Researcher: The target is a bacterial cold shock domain-containing protein.

Target sequence: MDKTAARGIVPGPSSGVIRSYTPQRPPFGGYITDDTSGKDLYVHKSAVVDAGVAGLEAGQRVTYSIVEDGFGGFKASGLAVGE

Starting nanobody, numbered sequentially: EVQLVESGGGLVQAGGSLRLSCAASGFTVRYSNMYWYRQAPGKEREWVAAIESGGDITYADSVKGRFTISRDNSKNTVYLQMNSLKPEDTAVYYCNVGRADYDGKYKEYWGQGTQVTVSS

Computed backbone of the complex, before any changes:
């Protein structure tokens, strides 16, 4: 029983707030609470490094594009810190 | 419901080997980031090994070269091959997965653990 309003993340431009970031131990990255869906989106440390961002802290606002990860899930791409 | 069941622990002499298994249900191991942790008496639980959904594998420094994490997606199971065991490897070993649940919140799930005891 799947309700459209309760589904999850959809592809496209988005923004959110960093929930946590631990690049040196599990989950080797962090989680973003996505503004639109209200759900947690995993971000691997490699995506942070690729964006040229030195690191993330809980409470920072970020923008990104939500893209499919090739395994039936979603990931953040094109991460940028800021409003 | 997510469940993780570890097995394969036991008593082994230093220098010996054990293979731990973590049978998972309620989610697909192939698409998950899976971890092994351990906890010795009186110590904090510590991370040991990771296998990420993309295939990346990492180890804590204390076990590099001795432990190997792997998975069998057809059995939905993760393994930890432990070689050259030392008394300091004595601990309860836990399988762990982190994932977003149906309520959209990130949650961690743990098995009940399997005891590994390494005698000198």

Modeller: The structures and binding changes here are computed predictions, not measurements.

Researcher: What does Y35→F do in the binder's CDR1?

Modeller: The modelled interaction gets weaker. Y35 rests against target P26 and F28, but with phenylalanine the model cannot place the binder reliably. The missing hydroxyl may matter, though the contacts don't show why.

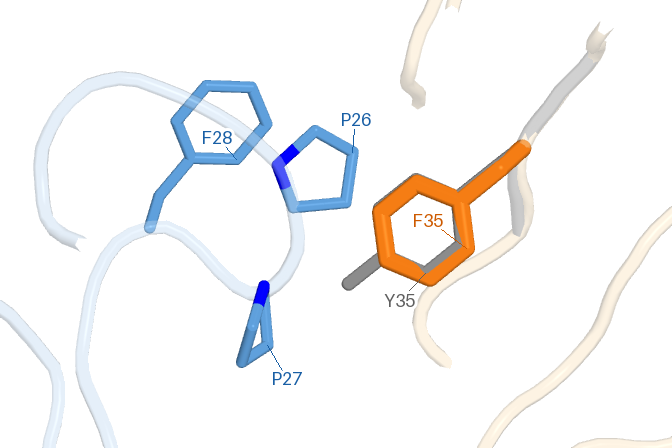
Y35→F overlaid on the earlier pose near target P26, P27 and F28, with the old side chain gray, the new orange and target residues blue. Throughout, dashed lines are the polar contacts of just the one model drawn; only those that persist from model to model count as bonds in the text.

Researcher: And G98→F, in CDR3?

Modeller: That design is more likely to bind, by the model, and becomes the running best. Glycine only grazes target Y31, whereas phenylalanine lies against P26, P27 and Y31, probably filling space on a surface suited to aromatic rings. Binder Y37 also reaches target P26, K105 meets D40, and Y106 gains a backbone hydrogen bond to R19.

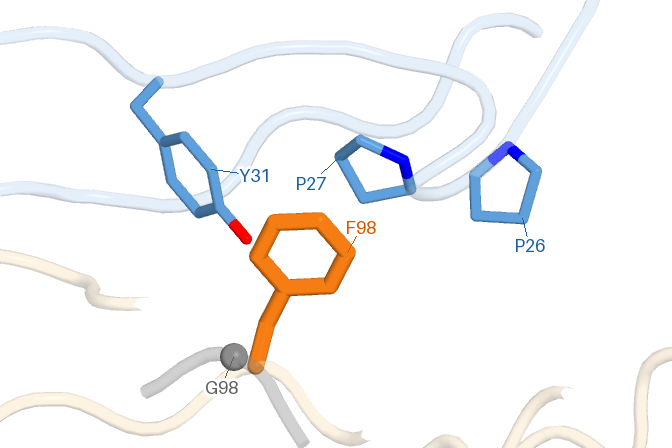
G98→F beside target P26, P27 and Y31.

Researcher: Keeping F98, what about E52→L in CDR2?

Modeller: The modelled interaction becomes much weaker, with no dependable pose. E52 only brushes target F28, Y42 and H44, which hardly explains this. It hydrogen-bonds to H44 in the starting design, so polarity may be useful here.

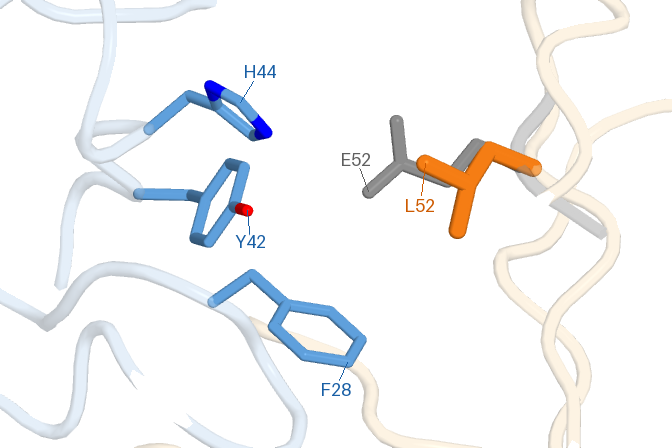
E52→L overlaid on the earlier pose near target F28, Y42 and H44.

Researcher: How do Y31→W, Y102→D and Y106→L fare together?

Modeller: By the model, binding is far less likely, and placement is uncertain. In the running best, binder Y31 touches target F71, and Y102 has no consistent partner. Y106 lies against target Y31 and D40, with backbone hydrogen bonds to R19 and D40. Losing its ring could be costly, but that substitution isn't isolated.

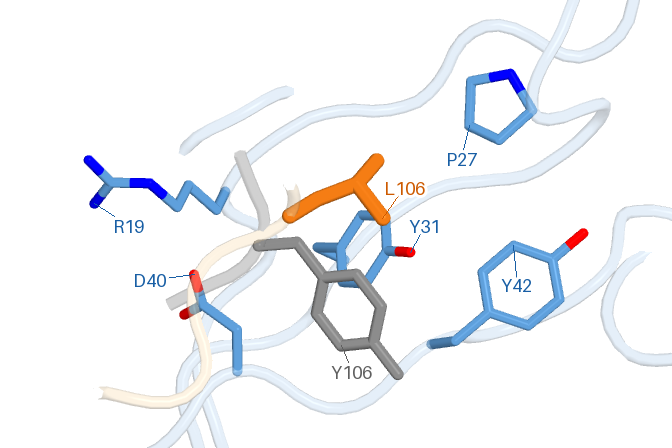
Y106→L among target R19, P27, Y31, D40 and Y42.

Researcher: What about D101→E, D103→N and Y106→D?

Modeller: The modelled interaction weakens sharply, and no convincing arrangement emerges. In CDR3, D101 has no regular contact and D103 just skims target K39. Suspicion falls on Y106→D, which removes the ring and may bring negative charge near target D40.

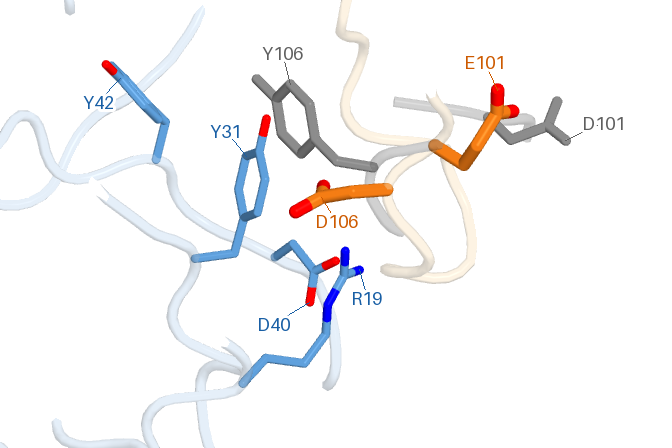
Y106→D and D101→E overlaid on the earlier pose near target R19, Y31, D40 and Y42.

Researcher: Suppose we combine Y35→D, Y102→L and G104→H.

Modeller: The design is less likely to bind, by the model, and sits differently. D35 trades the contacts with target P26 and F28 for a hydrogen bond to H44. L102 finds target I9 and L41. Where G104 bonds backbone to backbone with target D40, histidine touches R19, Y31 and D40 and hydrogen-bonds to the last. These gains apparently don't repay the loss of the earlier fit.

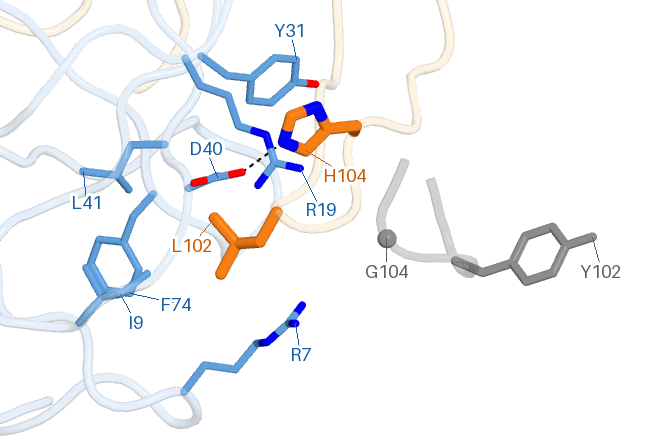
G104→H and Y102→L near target I9, R19, Y31, D40 and L41, with the old binder overlaid on the new pose.

Researcher: What does Y35→F do with F98 present?

Modeller: It makes the modelled interaction much weaker. Tyrosine still meets target P26 and F28, while phenylalanine again leaves the pose unresolved. A ring alone seems insufficient.

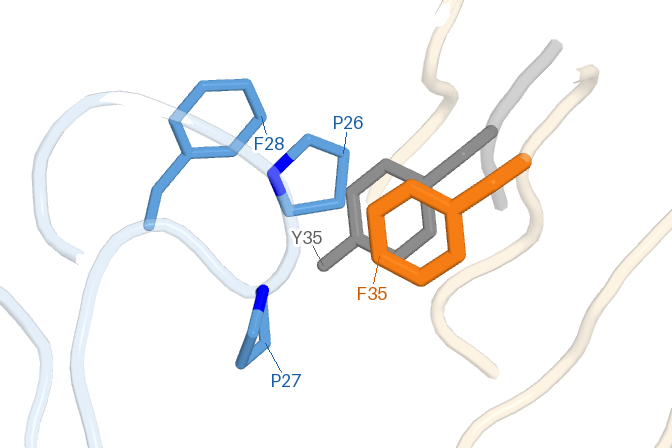
Y35→F near target P26, P27 and F28.

Researcher: And G54→A, F98→Y and K105→Y?

Modeller: Binding becomes less likely, by the model, and the binder shifts. In CDR2, A54 loses glycine's faint contact with target F71. Y98 keeps target P27 and Y31 but loses P26, and position 105 moves from D40 to K39. Binder Y106 gains target Y42 but gives up its backbone hydrogen bonds to R19 and D40, a possible source of the decline.

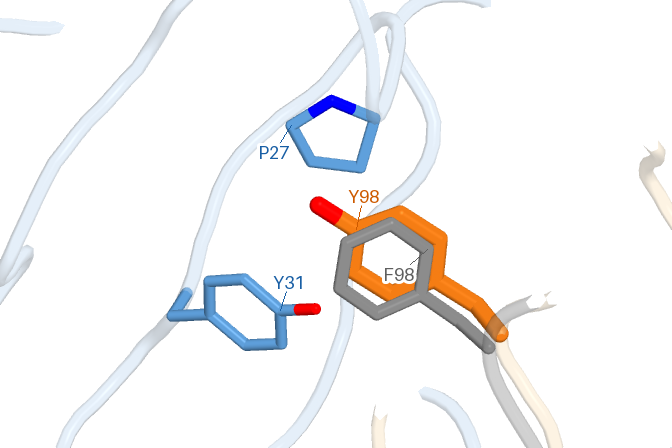
F98→Y beside target P27 and Y31, with the old binder overlaid on the new pose.

Researcher: How does Y35→L compare?

Modeller: By the model, it is much less likely to bind, and has no trustworthy placement. Leucine is hydrophobic but shorter and branched, so it may not reproduce tyrosine's fit against target P26 and F28.

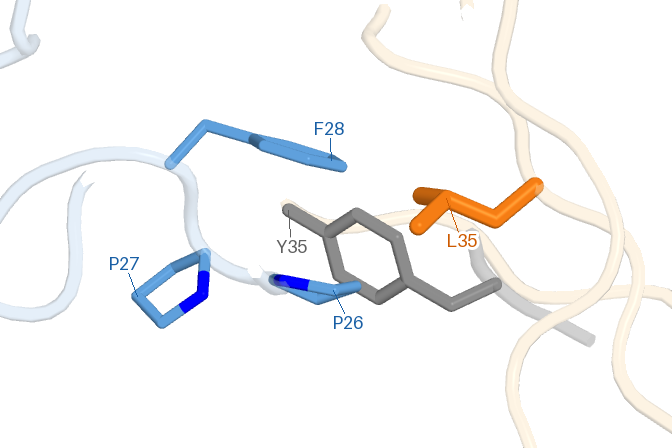
Y35→L near target P26, P27 and F28.

Researcher: What comes of Y31→N, K105→L and E108→F?

Modeller: The modelled interaction gets much stronger, making this the running best. N31 retains only a trace of tyrosine's contact with target F71. L105 leaves target D40 for I9 and K39, while F108 in CDR3 covers P26 and P27, where glutamate has no stable contact. Added nonpolar packing plausibly helps, though no substitution can take the credit alone.

The pose shifts too. Binder W47 reaches target R25, E52 settles against F28, and F98 exchanges P26 for Y42. The backbone hydrogen bonds from binder G104 to target D40 and from Y106 to R19 disappear.

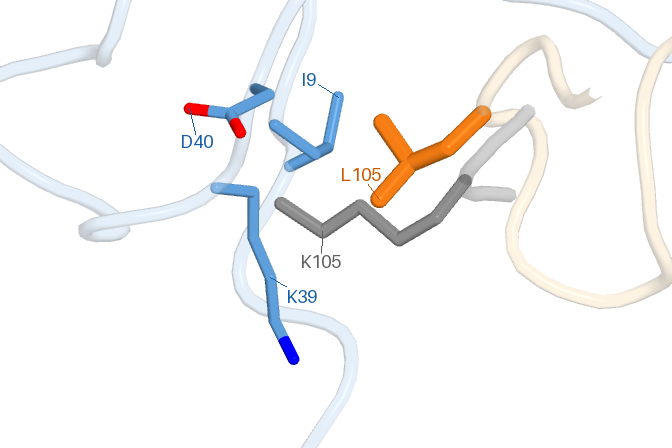
K105→L near target I9, K39 and D40, with the old binder overlaid on the new pose.

Researcher: Building on that, what about N31→G, G55→D and L105→D?

Modeller: The modelled interaction weakens. G31 loses the light touch on target F71, and CDR2 position 55 has no lasting contact either way. D105 forms a salt bridge with target K39 but gives up leucine's packing against I9 and K39. An exposed charge pair may be worth less than that nonpolar contact.

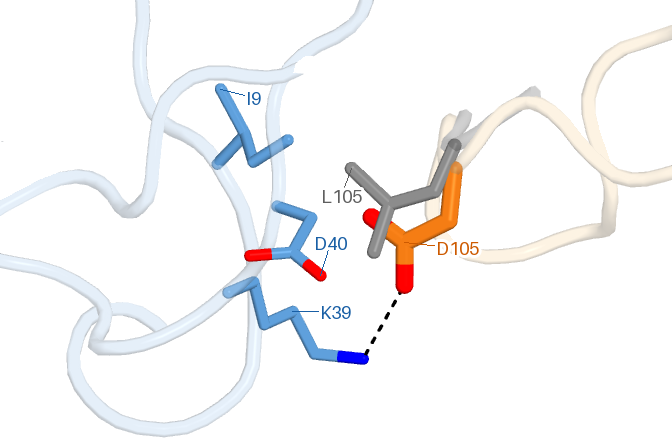
L105→D near target I9, K39 and D40.

Researcher: And N31→Q, T58→I and F98→D?

Modeller: This design is far less likely to bind, by the model. Q31 and, in CDR2, I58 firm up marginal contacts with target F71 and F28 respectively. But D98 offers a hydrogen bond to target Y31 in place of a ring against P27, Y31 and Y42, probably a poor exchange.

As the pose shifts, binder G104 switches its backbone bond from target F74 to D40, which L105 also meets. Binder W47 loses target R25, and E52 trades F28 for a hydrogen bond to H44.

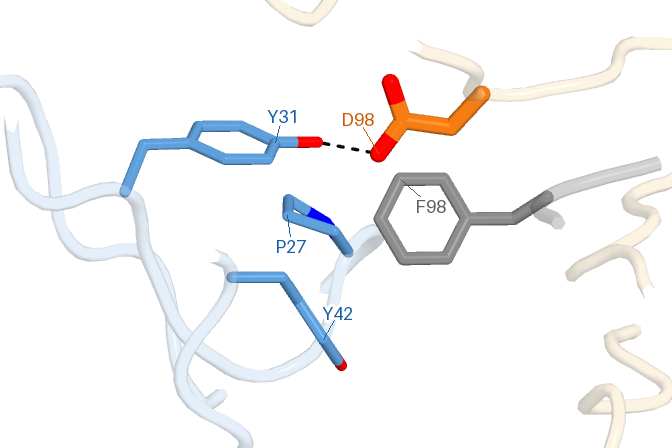
F98→D beside target P27, Y31 and Y42.

Researcher: What happens with F98→Y, Y102→D and G104→F?

Modeller: The modelled interaction is far weaker, and the binder finds no reliable position. Y98 adds a hydroxyl where F98 meets target P27, Y31 and Y42, while Y102 only brushes R7 to begin with. G104 bonds to target F74's backbone, an approach that a bulky side chain could obstruct. Their effects can't be separated.

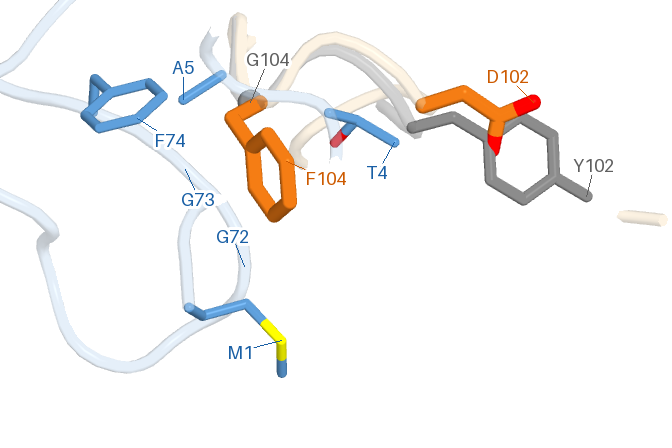
G104→F and Y102→D near target G72, G73 and F74.

Researcher: How about Y35→L with D101→T and D103→H?

Modeller: By the model, binding is less likely. L35 keeps target P26 but loses F28, consistent with a poorer fit than tyrosine's. T101 skims target G72 as aspartate does, and H103 keeps a faint contact with F74 but not R7. Binder E52 gains a hydrogen bond to target H44, apparently too little to compensate.

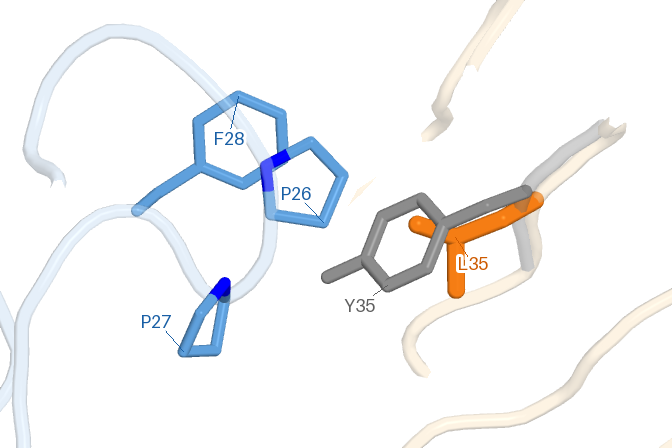
Y35→L near target P26, P27 and F28.

Researcher: What does F98→W do alone?

Modeller: It greatly weakens the modelled interaction. Tryptophan touches the same target residues, P27, Y31 and Y42, so the contacts don't explain the drop. Its larger ring system may fit less comfortably.

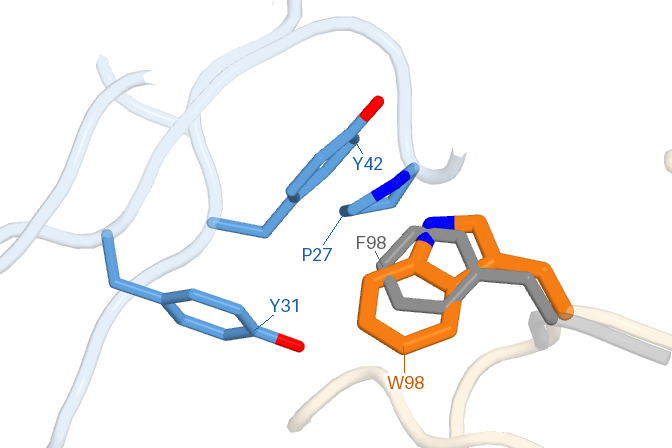
F98→W beside target P27, Y31 and Y42.

Researcher: And L105→H?

Modeller: That is less likely to bind, by the model. Histidine still meets target I9 and K39, but its polar ring may suit isoleucine and lysine's hydrocarbon stem less well than leucine does.

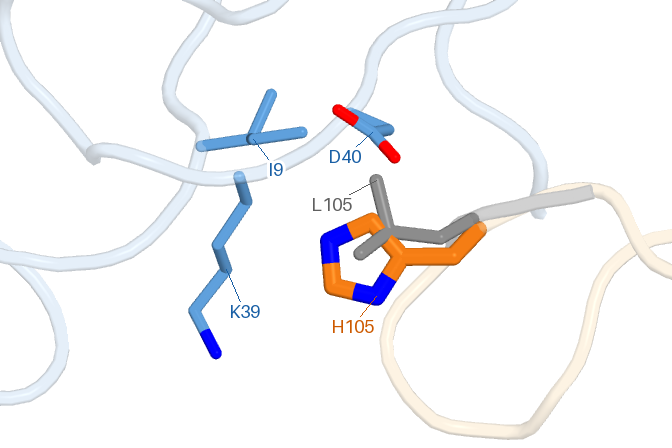
L105→H near target I9, K39 and D40.

Researcher: Which design comes out best overall?

Modeller: The one carrying Y31→N, G98→F, K105→L and E108→F. By the model, it is far more likely to bind than the start, with moderate confidence in its interface.

Its sequence: EVQLVESGGGLVQAGGSLRLSCAASGFTVRNSNMYWYRQAPGKEREWVAAIESGGDITYADSVKGRFTISRDNSKNTVYLQMNSLKPEDTAVYYCNVFRADYDGLYKFYWGQGTQVTVSS

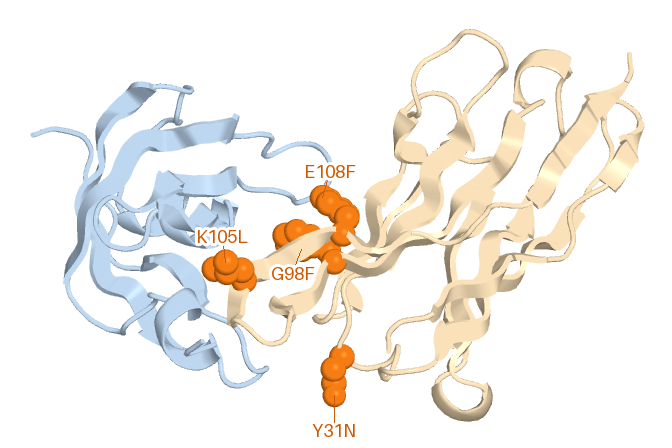
The final complex, with the target pale blue, the binder pale orange and side chains that differ from the start as orange spheres.

Researcher: What does this target want from a binder?

Modeller: The predictions favor aromatic coverage of the target's R25 to F28 loop by binder Y35, W47 and F108, supported by Y37, A50 and E52. They favor phenylalanine at 98 against target P27, Y31 and Y42, and leucine at 105 against I9 and K39.

With evidence only from combined substitutions, they also favor keeping binder G104, which bonds to target F74's backbone, and Y106. That tyrosine lies against target Y42, D69, G73 and K75, with a hydrogen bond to D69 and a backbone one to Y31.

The predictions argue against replacing binder Y35, putting leucine at 52, enlarging F98 to tryptophan, or trading nonpolar packing at 98 and 105 for polar contacts.